# A minibinder for a DNA starvation/stationary phase protection protein

The target is the DNA starvation/stationary phase protection protein from Erysipelotrichales.

Target sequence: MNPYQDLTSYLKIVYQNLGTLHHNLVGKSFFVIHPLLGEWYNEIGEMTDDLIERGIPLGFAEPSIKDAVLAYTNDLLGVENRECEDTIILAKDNFINIIEKMTTAKDGLPVDVQNKIDEYIYYLRKEADYKMGQYLGGMKNTATVDIDDD

Starting binder: GPAEREAAIEASMERQDAEFRAIMEGKPPEAQEAYEQVEALTDKLKNGEEPDEADRRAAQEALKVLQGLPKEERKKLKDSLLVLHFLIAEGN

The predicted pose of the binder on its target:
Amino acid sequence: MNPYQDLTSYLKIVYQNLGTLHHNLVGKSFFVIHPLLGEWYNEIGEMTDDLIERGIPLGFAEPSIKDAVLAYTNDLLGVENRECEDTIILAKDNFINIIEKMTTAKDGLPVDVQNKIDEYIYYLRKEADYKMGQYLGGMKNTATVDIDDD
Amino acid sequence: GPAEREAAIEASMERQDAEFRAIMEGKPPEAQEAYEQVEALTDKLKNGEEPDEADRRAAQEALKVLQGLPKEERKKLKDSLLVLHFLIAEGN
Repeated sequence: MNPYQDLTSYLKIVYQNLGTLHHNLVGKSFFVIHPLLGEWYNEIGEMTDDLIERGIPLGFAEPSIKDAVLAYTNDLLGVENRECEDTIILAKDNFINIIEKMTTAKDGLPVDVQNKIDEYIYYLRKEADYKMGQYLGGMKNTATVDIDDD
Repeated sequence: GPAEREAAIEASMERQDAEFRAIMEGKPPEAQEAYEQVEALTDKLKNGEEPDEADRRAAQEALKVLQGLPKEERKKLKDSLLVLHFLIAEGN
């Protein structure tokens, strides 16, 4: 019923998942992907803080981490070593889910909050579709000819 | 702990390296050169060194070789392919 608090709850979960991916990455690409996970982690944390603070004057209390975990227990990632493909697939999936929740949550908010959410959607879409999509395509090693190979 | 994490990263890299060597065994000299280029570029990134234009050219050459491999072999080289694509893209 409250899409704004659902969004900020889920952002707390993605923050934890990026930390898990960051700490469990293995393989030759570690030195490339580990710093990217750190950047994504920091951006999600800042985005969460900003949206929580903007929500309070609108009557949206900060969801506790306890309530976020209870709502999203099955979305929390387990601890296991992961190579680059699985890591990027999971990070991208988390970003796409945030975008969907942001799209739902922005409706009816003051215009300045809607504009900020759109700015965040632009960032997340660029990271998920452009950057992570390019890495996933490049791992198939046919960036120039890898158009719908399956 | 930290020692266990480092060991896991090194073990995964060693396994991937052994797989890469096995794929390149018996192939023309270009394949051995691509393997050596990927190893050198990965070591550079491990040491925190910034890629330069020579690194980008080496990555492009290695990528050309790896793109010519059968699909089933390329699937085993995903981390190496990602390193090469990163180096080419970060040069822009």

All structures and binding effects described here are computed rather than measured.

## The surface around target K28 and F31

The first mutant, E39R+L45F in binder helix 2, is expected to be a weaker binder than the starting design, our initial reference. F45 packs against target V32, which leucine only grazed, but R39 gives up the salt bridge to target K28. Putting a positive charge near that lysine probably outweighs the added packing.

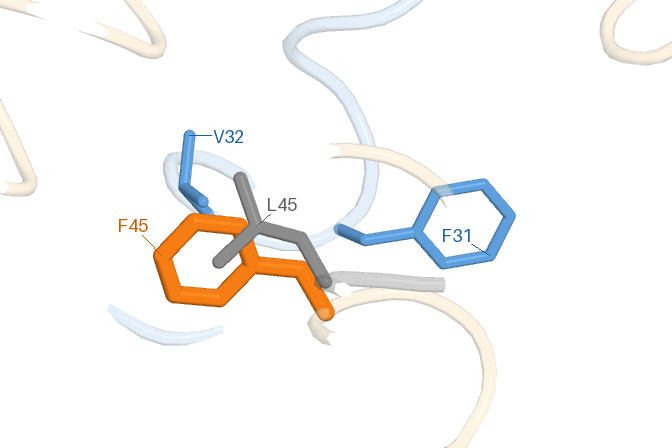
L45F beside target F31 and V32, with the old side chain gray, the new one orange and target residues blue. Only one of the repeated predictions is pictured each time, with dashes for its possible hydrogen bonds; the discussion ignores those that don't recur across predictions.

With K46L+E90V, the modelled interface deteriorates sharply. Binder K46 lay against target F31, while E90 only brushed target Y135. The mutant has no reliable docking position, so its contacts cannot tell us why.

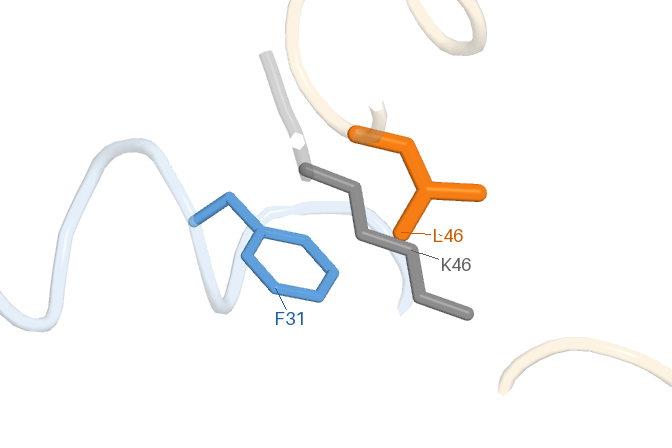
K46L near target F31.

K46L+F86N is predicted to be strongly deleterious. L46 preserves the contact with target F31, whereas N86 keeps target V32 but loses Y135. A small polar amide is plausibly a poor substitute for a ring on this hydrophobic surface, although K46L may contribute too.

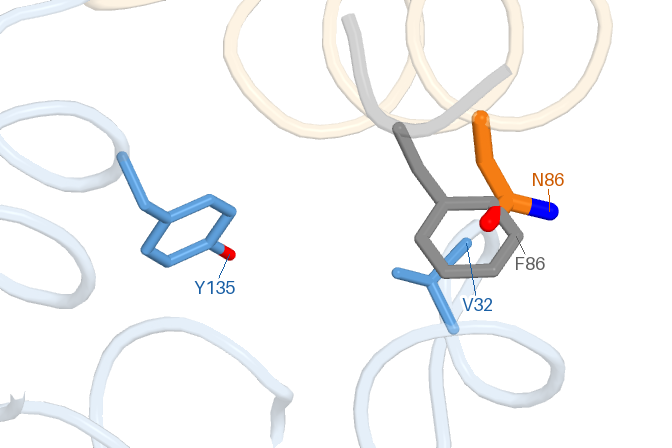
F86N with target V32 and Y135.

T42L+S80A gives a weaker predicted binder. Both original side chains just reached target K28; L42 now packs against it, and A80 makes no lasting contact. Elsewhere, binder L81 loses target M139, and Q67 and R74 lose their packing on target N141. Contacts are redistributed, with no clear culprit.

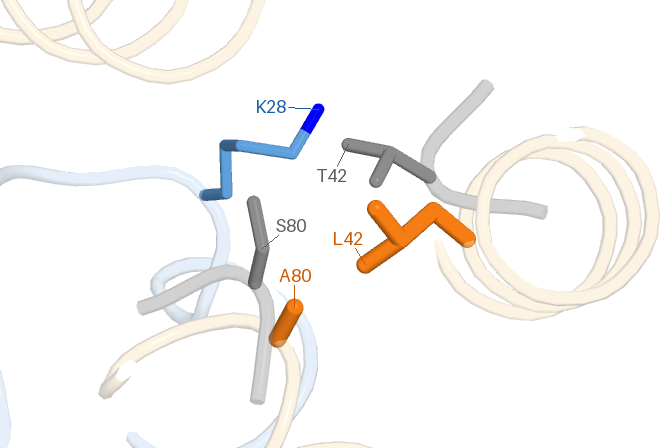
T42L and S80A around target K28.

## Helix 4 and the patch around target Y135

The modelled interface deteriorates with T42V+R74I+L82F. V42 remains peripheral, and I74 loses arginine's hydrogen bond to the backbone of target K140, along with its packing on N141. F82 still meets target I33, C84 and Y135, but trades V32 and M139 for E85 and L136. The ring may be too bulky here, though its effect is not isolated.

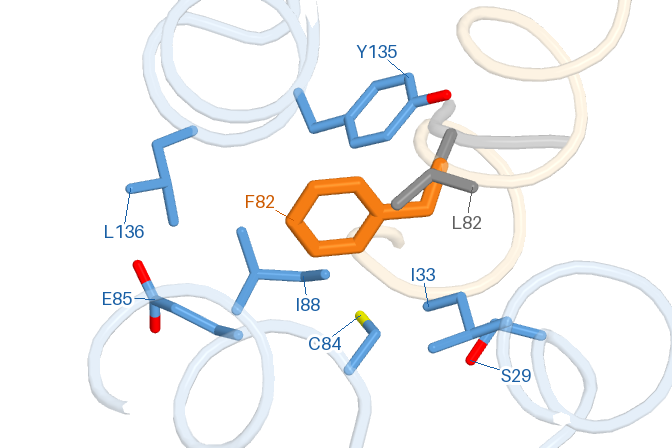
L82F among target S29, I33, C84, E85, I88, Y135 and L136.

R15H+F86Y is predicted to be neutral, and the reference stays. H15 loses the salt bridge to target E83, and Y86 holds target V32 but not Y135. Neither lost contact therefore seems indispensable in this background, and keeping an aromatic ring at 86 may be enough.

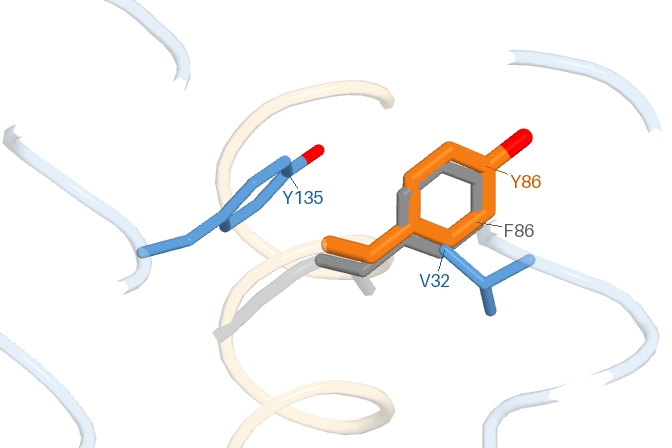
F86Y with target V32 and Y135.

## Helix 1 and the target loop from L25 to S29

For I9M+E39R+Q67R, the expectation is a much weaker binder. M9 keeps isoleucine's contact with target F30 and extends to V26 and G27. Neither arginine finds a steady partner, so the salt bridge to target K28 and glutamine's packing on N141 both disappear. This again suggests that position 39 is better left acidic.

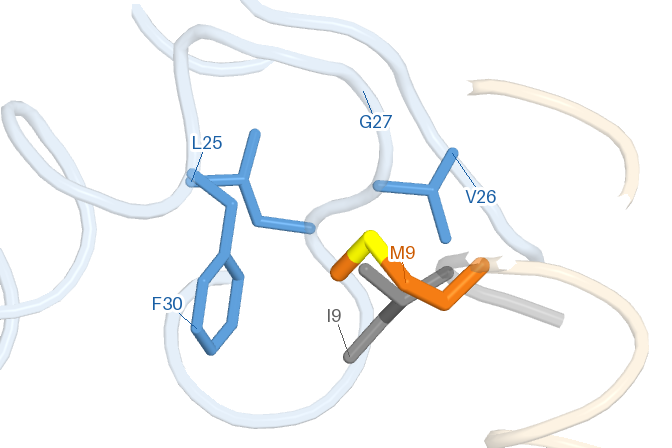
I9M beside target L25, V26, G27 and F30.

R15Y+L66F is predicted to be highly deleterious, and no dependable complex emerges. Tyrosine cannot reproduce the salt bridge to target E83, but the histidine mutant managed without it. Binder L66 had no stable target contact, so added bulk at either site might be responsible.

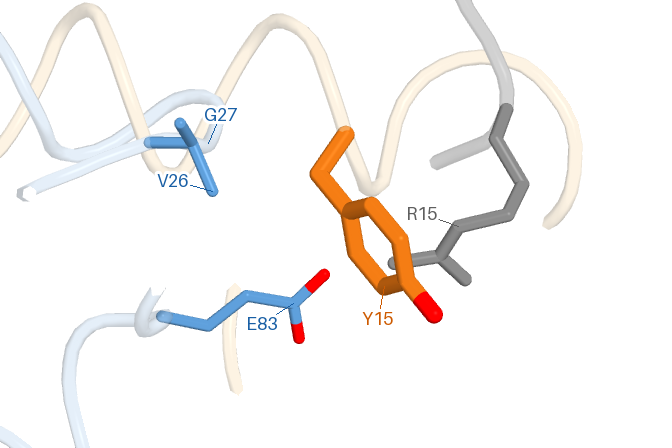
R15Y laid onto the reference pose, near target V26, G27 and E83.

With A8V+M13Y+R74I, the modelled interface improves, and this mutant becomes the reference. V8, like alanine, only skims target V26 and N81. Y13 keeps methionine's packing on target K28 and F31 while losing G27, and I74 gives up the hydrogen bond to target K140. In helix 4, L82 gains target I88 and V83 gains target V32. Tyrosine's flat ring may suit the lysine chain and neighboring phenylalanine, but the credit belongs to the changes together.

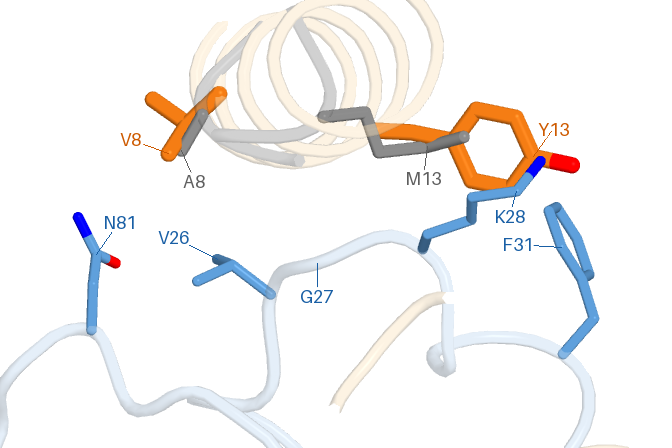
M13Y and A8V with target V26, G27, K28, F31 and N81.

## The central contacts and their edges

L45F+L82A is expected to be a stronger binder and is carried forward as the reference. F45 packs on target F31 and V32, both barely reached by leucine. A82 retains only target Y135, releasing S29, I33, C84 and I88. The binder shifts: its Y13 reaches target G27, F20 meets target K28, and K78 forms a backbone hydrogen bond with target Y135. The smaller residue at 82 may let the helices settle so that F45 fits better. L45F also appeared in the first mutant, so its value seems to depend on the accompanying changes.

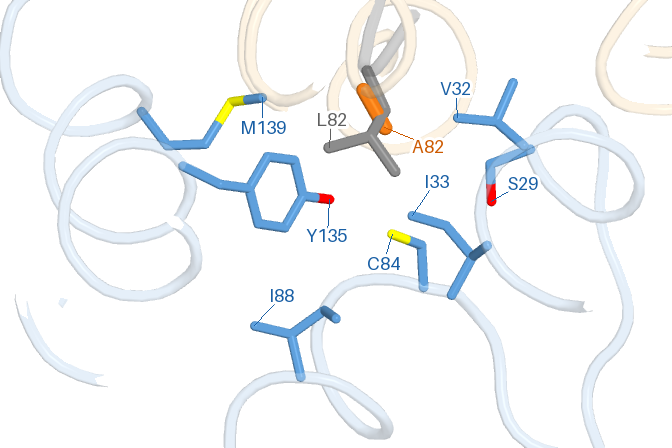
L82A among target S29, V32, I33, C84, I88, Y135 and M139.

R15V+K78A makes the modelled interface deteriorate severely, leaving no credible pose. The changes remove the charges that paired with target E83 and E85, as well as the lysine chain that lay against E85 and Y135. Losing both salt bridges to this acidic stretch may be too much.

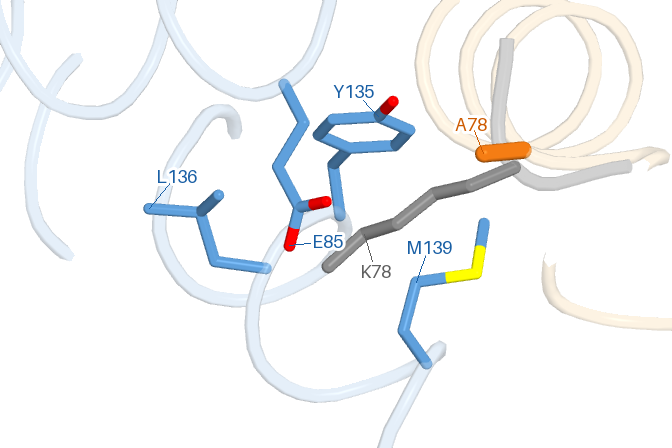
K78A laid onto the reference pose, near target E85, Y135, L136 and M139.

A far weaker binder is predicted for F45H+A89E, whose placement is also uncertain. F45 covered target F31 and V32, and A89 sat against target Y130 and K131. Both replacements are more polar, and burying them could be costly despite the nearby lysine.

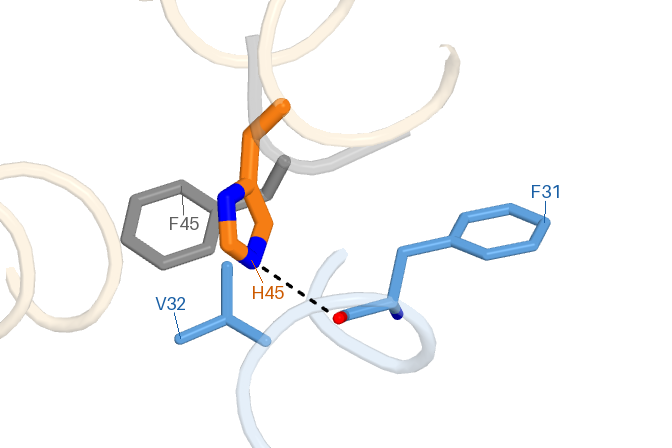
F45H beside target F31 and V32.

Y13E+R15H+D17E is predicted to be very deleterious, with no convincing binding mode. Binder Y13 packed on target G27, K28 and F31, R15 paired with target E83, and D17 with K28. R15H was tolerated in an earlier combination and D17E conserves charge, so suspicion falls on placing a carboxylate against F31.

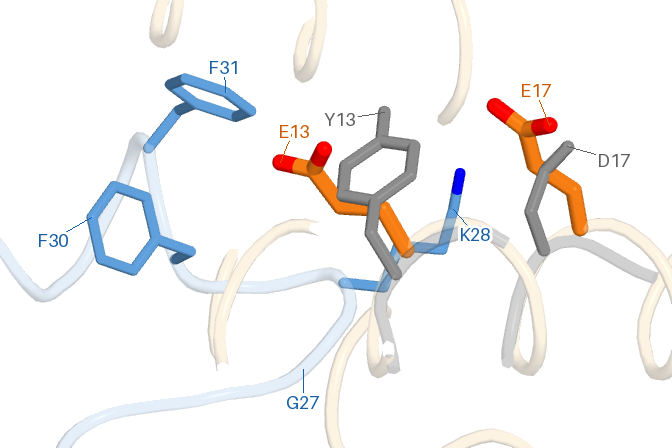
Y13E and D17E laid onto the reference pose, near target G27, K28, F30 and F31.

The modelled interface deteriorates markedly with R5Q+A82L+A89L. Q5 keeps the hydrogen bond to target N81 but loses those to the backbone of H23 and L25, plus the packing on N24. L82 regains target S29, C84 and I88, and L89 adds target Q134, Y135 and T142. The extra packing does not rescue the design, perhaps because helix 1 loses its anchor or the leucines disturb the seating of helix 4.

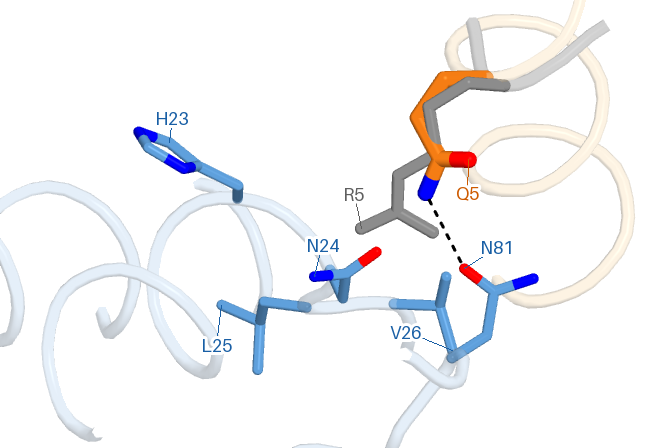
R5Q with target H23, N24, L25, V26 and N81.

R5Y+K78W+F86W is expected to be a much weaker binder. Y5 still hydrogen-bonds to the backbone of target H23 and L25 but loses N24 and N81. W78 touches target E85 without a salt bridge and trades Y135 for M139. W86 exchanges target I33 and I88 for V32 and W40, while binder N92 loses its hydrogen bond to target K126. The large rings apparently fail to compensate for the lost polar pairings.

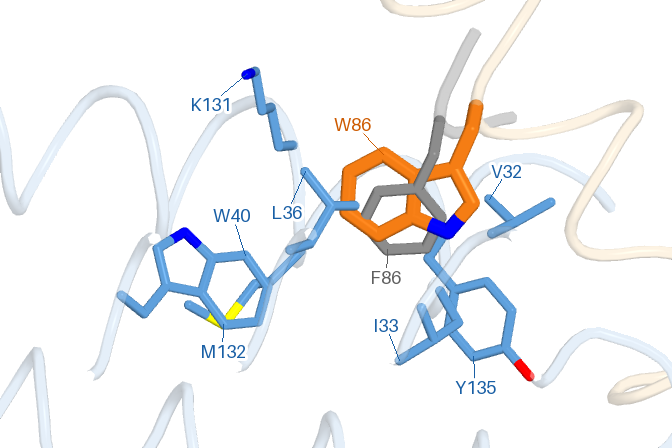
F86W among target V32, I33, L36, W40, K131, M132 and Y135.

## What this target wants

The best design overall carries A8V+M13Y+L45F+R74I+L82A and is predicted, with a confidently modelled interface, to bind more strongly than the start.

Final binder: GPAEREAVIEASYERQDAEFRAIMEGKPPEAQEAYEQVEALTDKFKNGEEPDEADRRAAQEALKVLQGLPKEEIKKLKDSLAVLHFLIAEGN

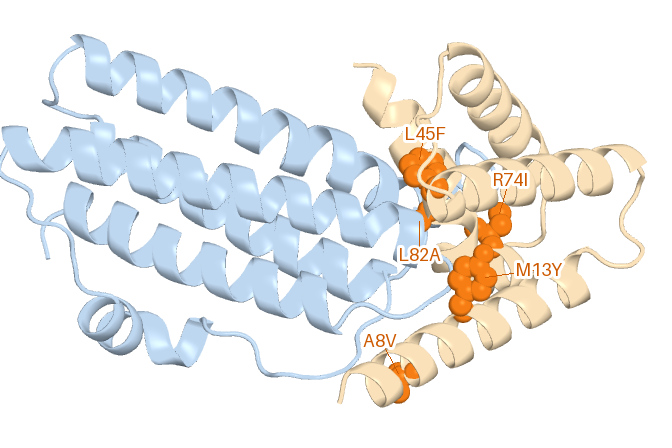
The final complex, with the target pale blue, the binder pale orange and side chains that differ from the start as orange spheres.

The predictions favor aromatic side chains on the target's hydrophobic surfaces: binder Y13 and F45 against target F31, and binder F86 against target I33, L36, I88 and Y135. They go best with small residues at binder 82 and 89.

Around this packing, the models favor complementary charges: binder D17 and E39 for target K28, binder K78 for target E85, and binder E90 for target K131. Binder R15 pairs with target E83 but appears more negotiable. Binder R5, S12, Q16 and D79 hydrogen-bond to the target backbone between H23 and S29, though only R5 was varied.

The predictions disfavor a positive charge at binder 39, an acid at 13, histidine at 45, asparagine at 86, extra bulk at 82, and replacing R5, K46 or K78. Every mutant combines changes, so these single-position preferences remain inferences.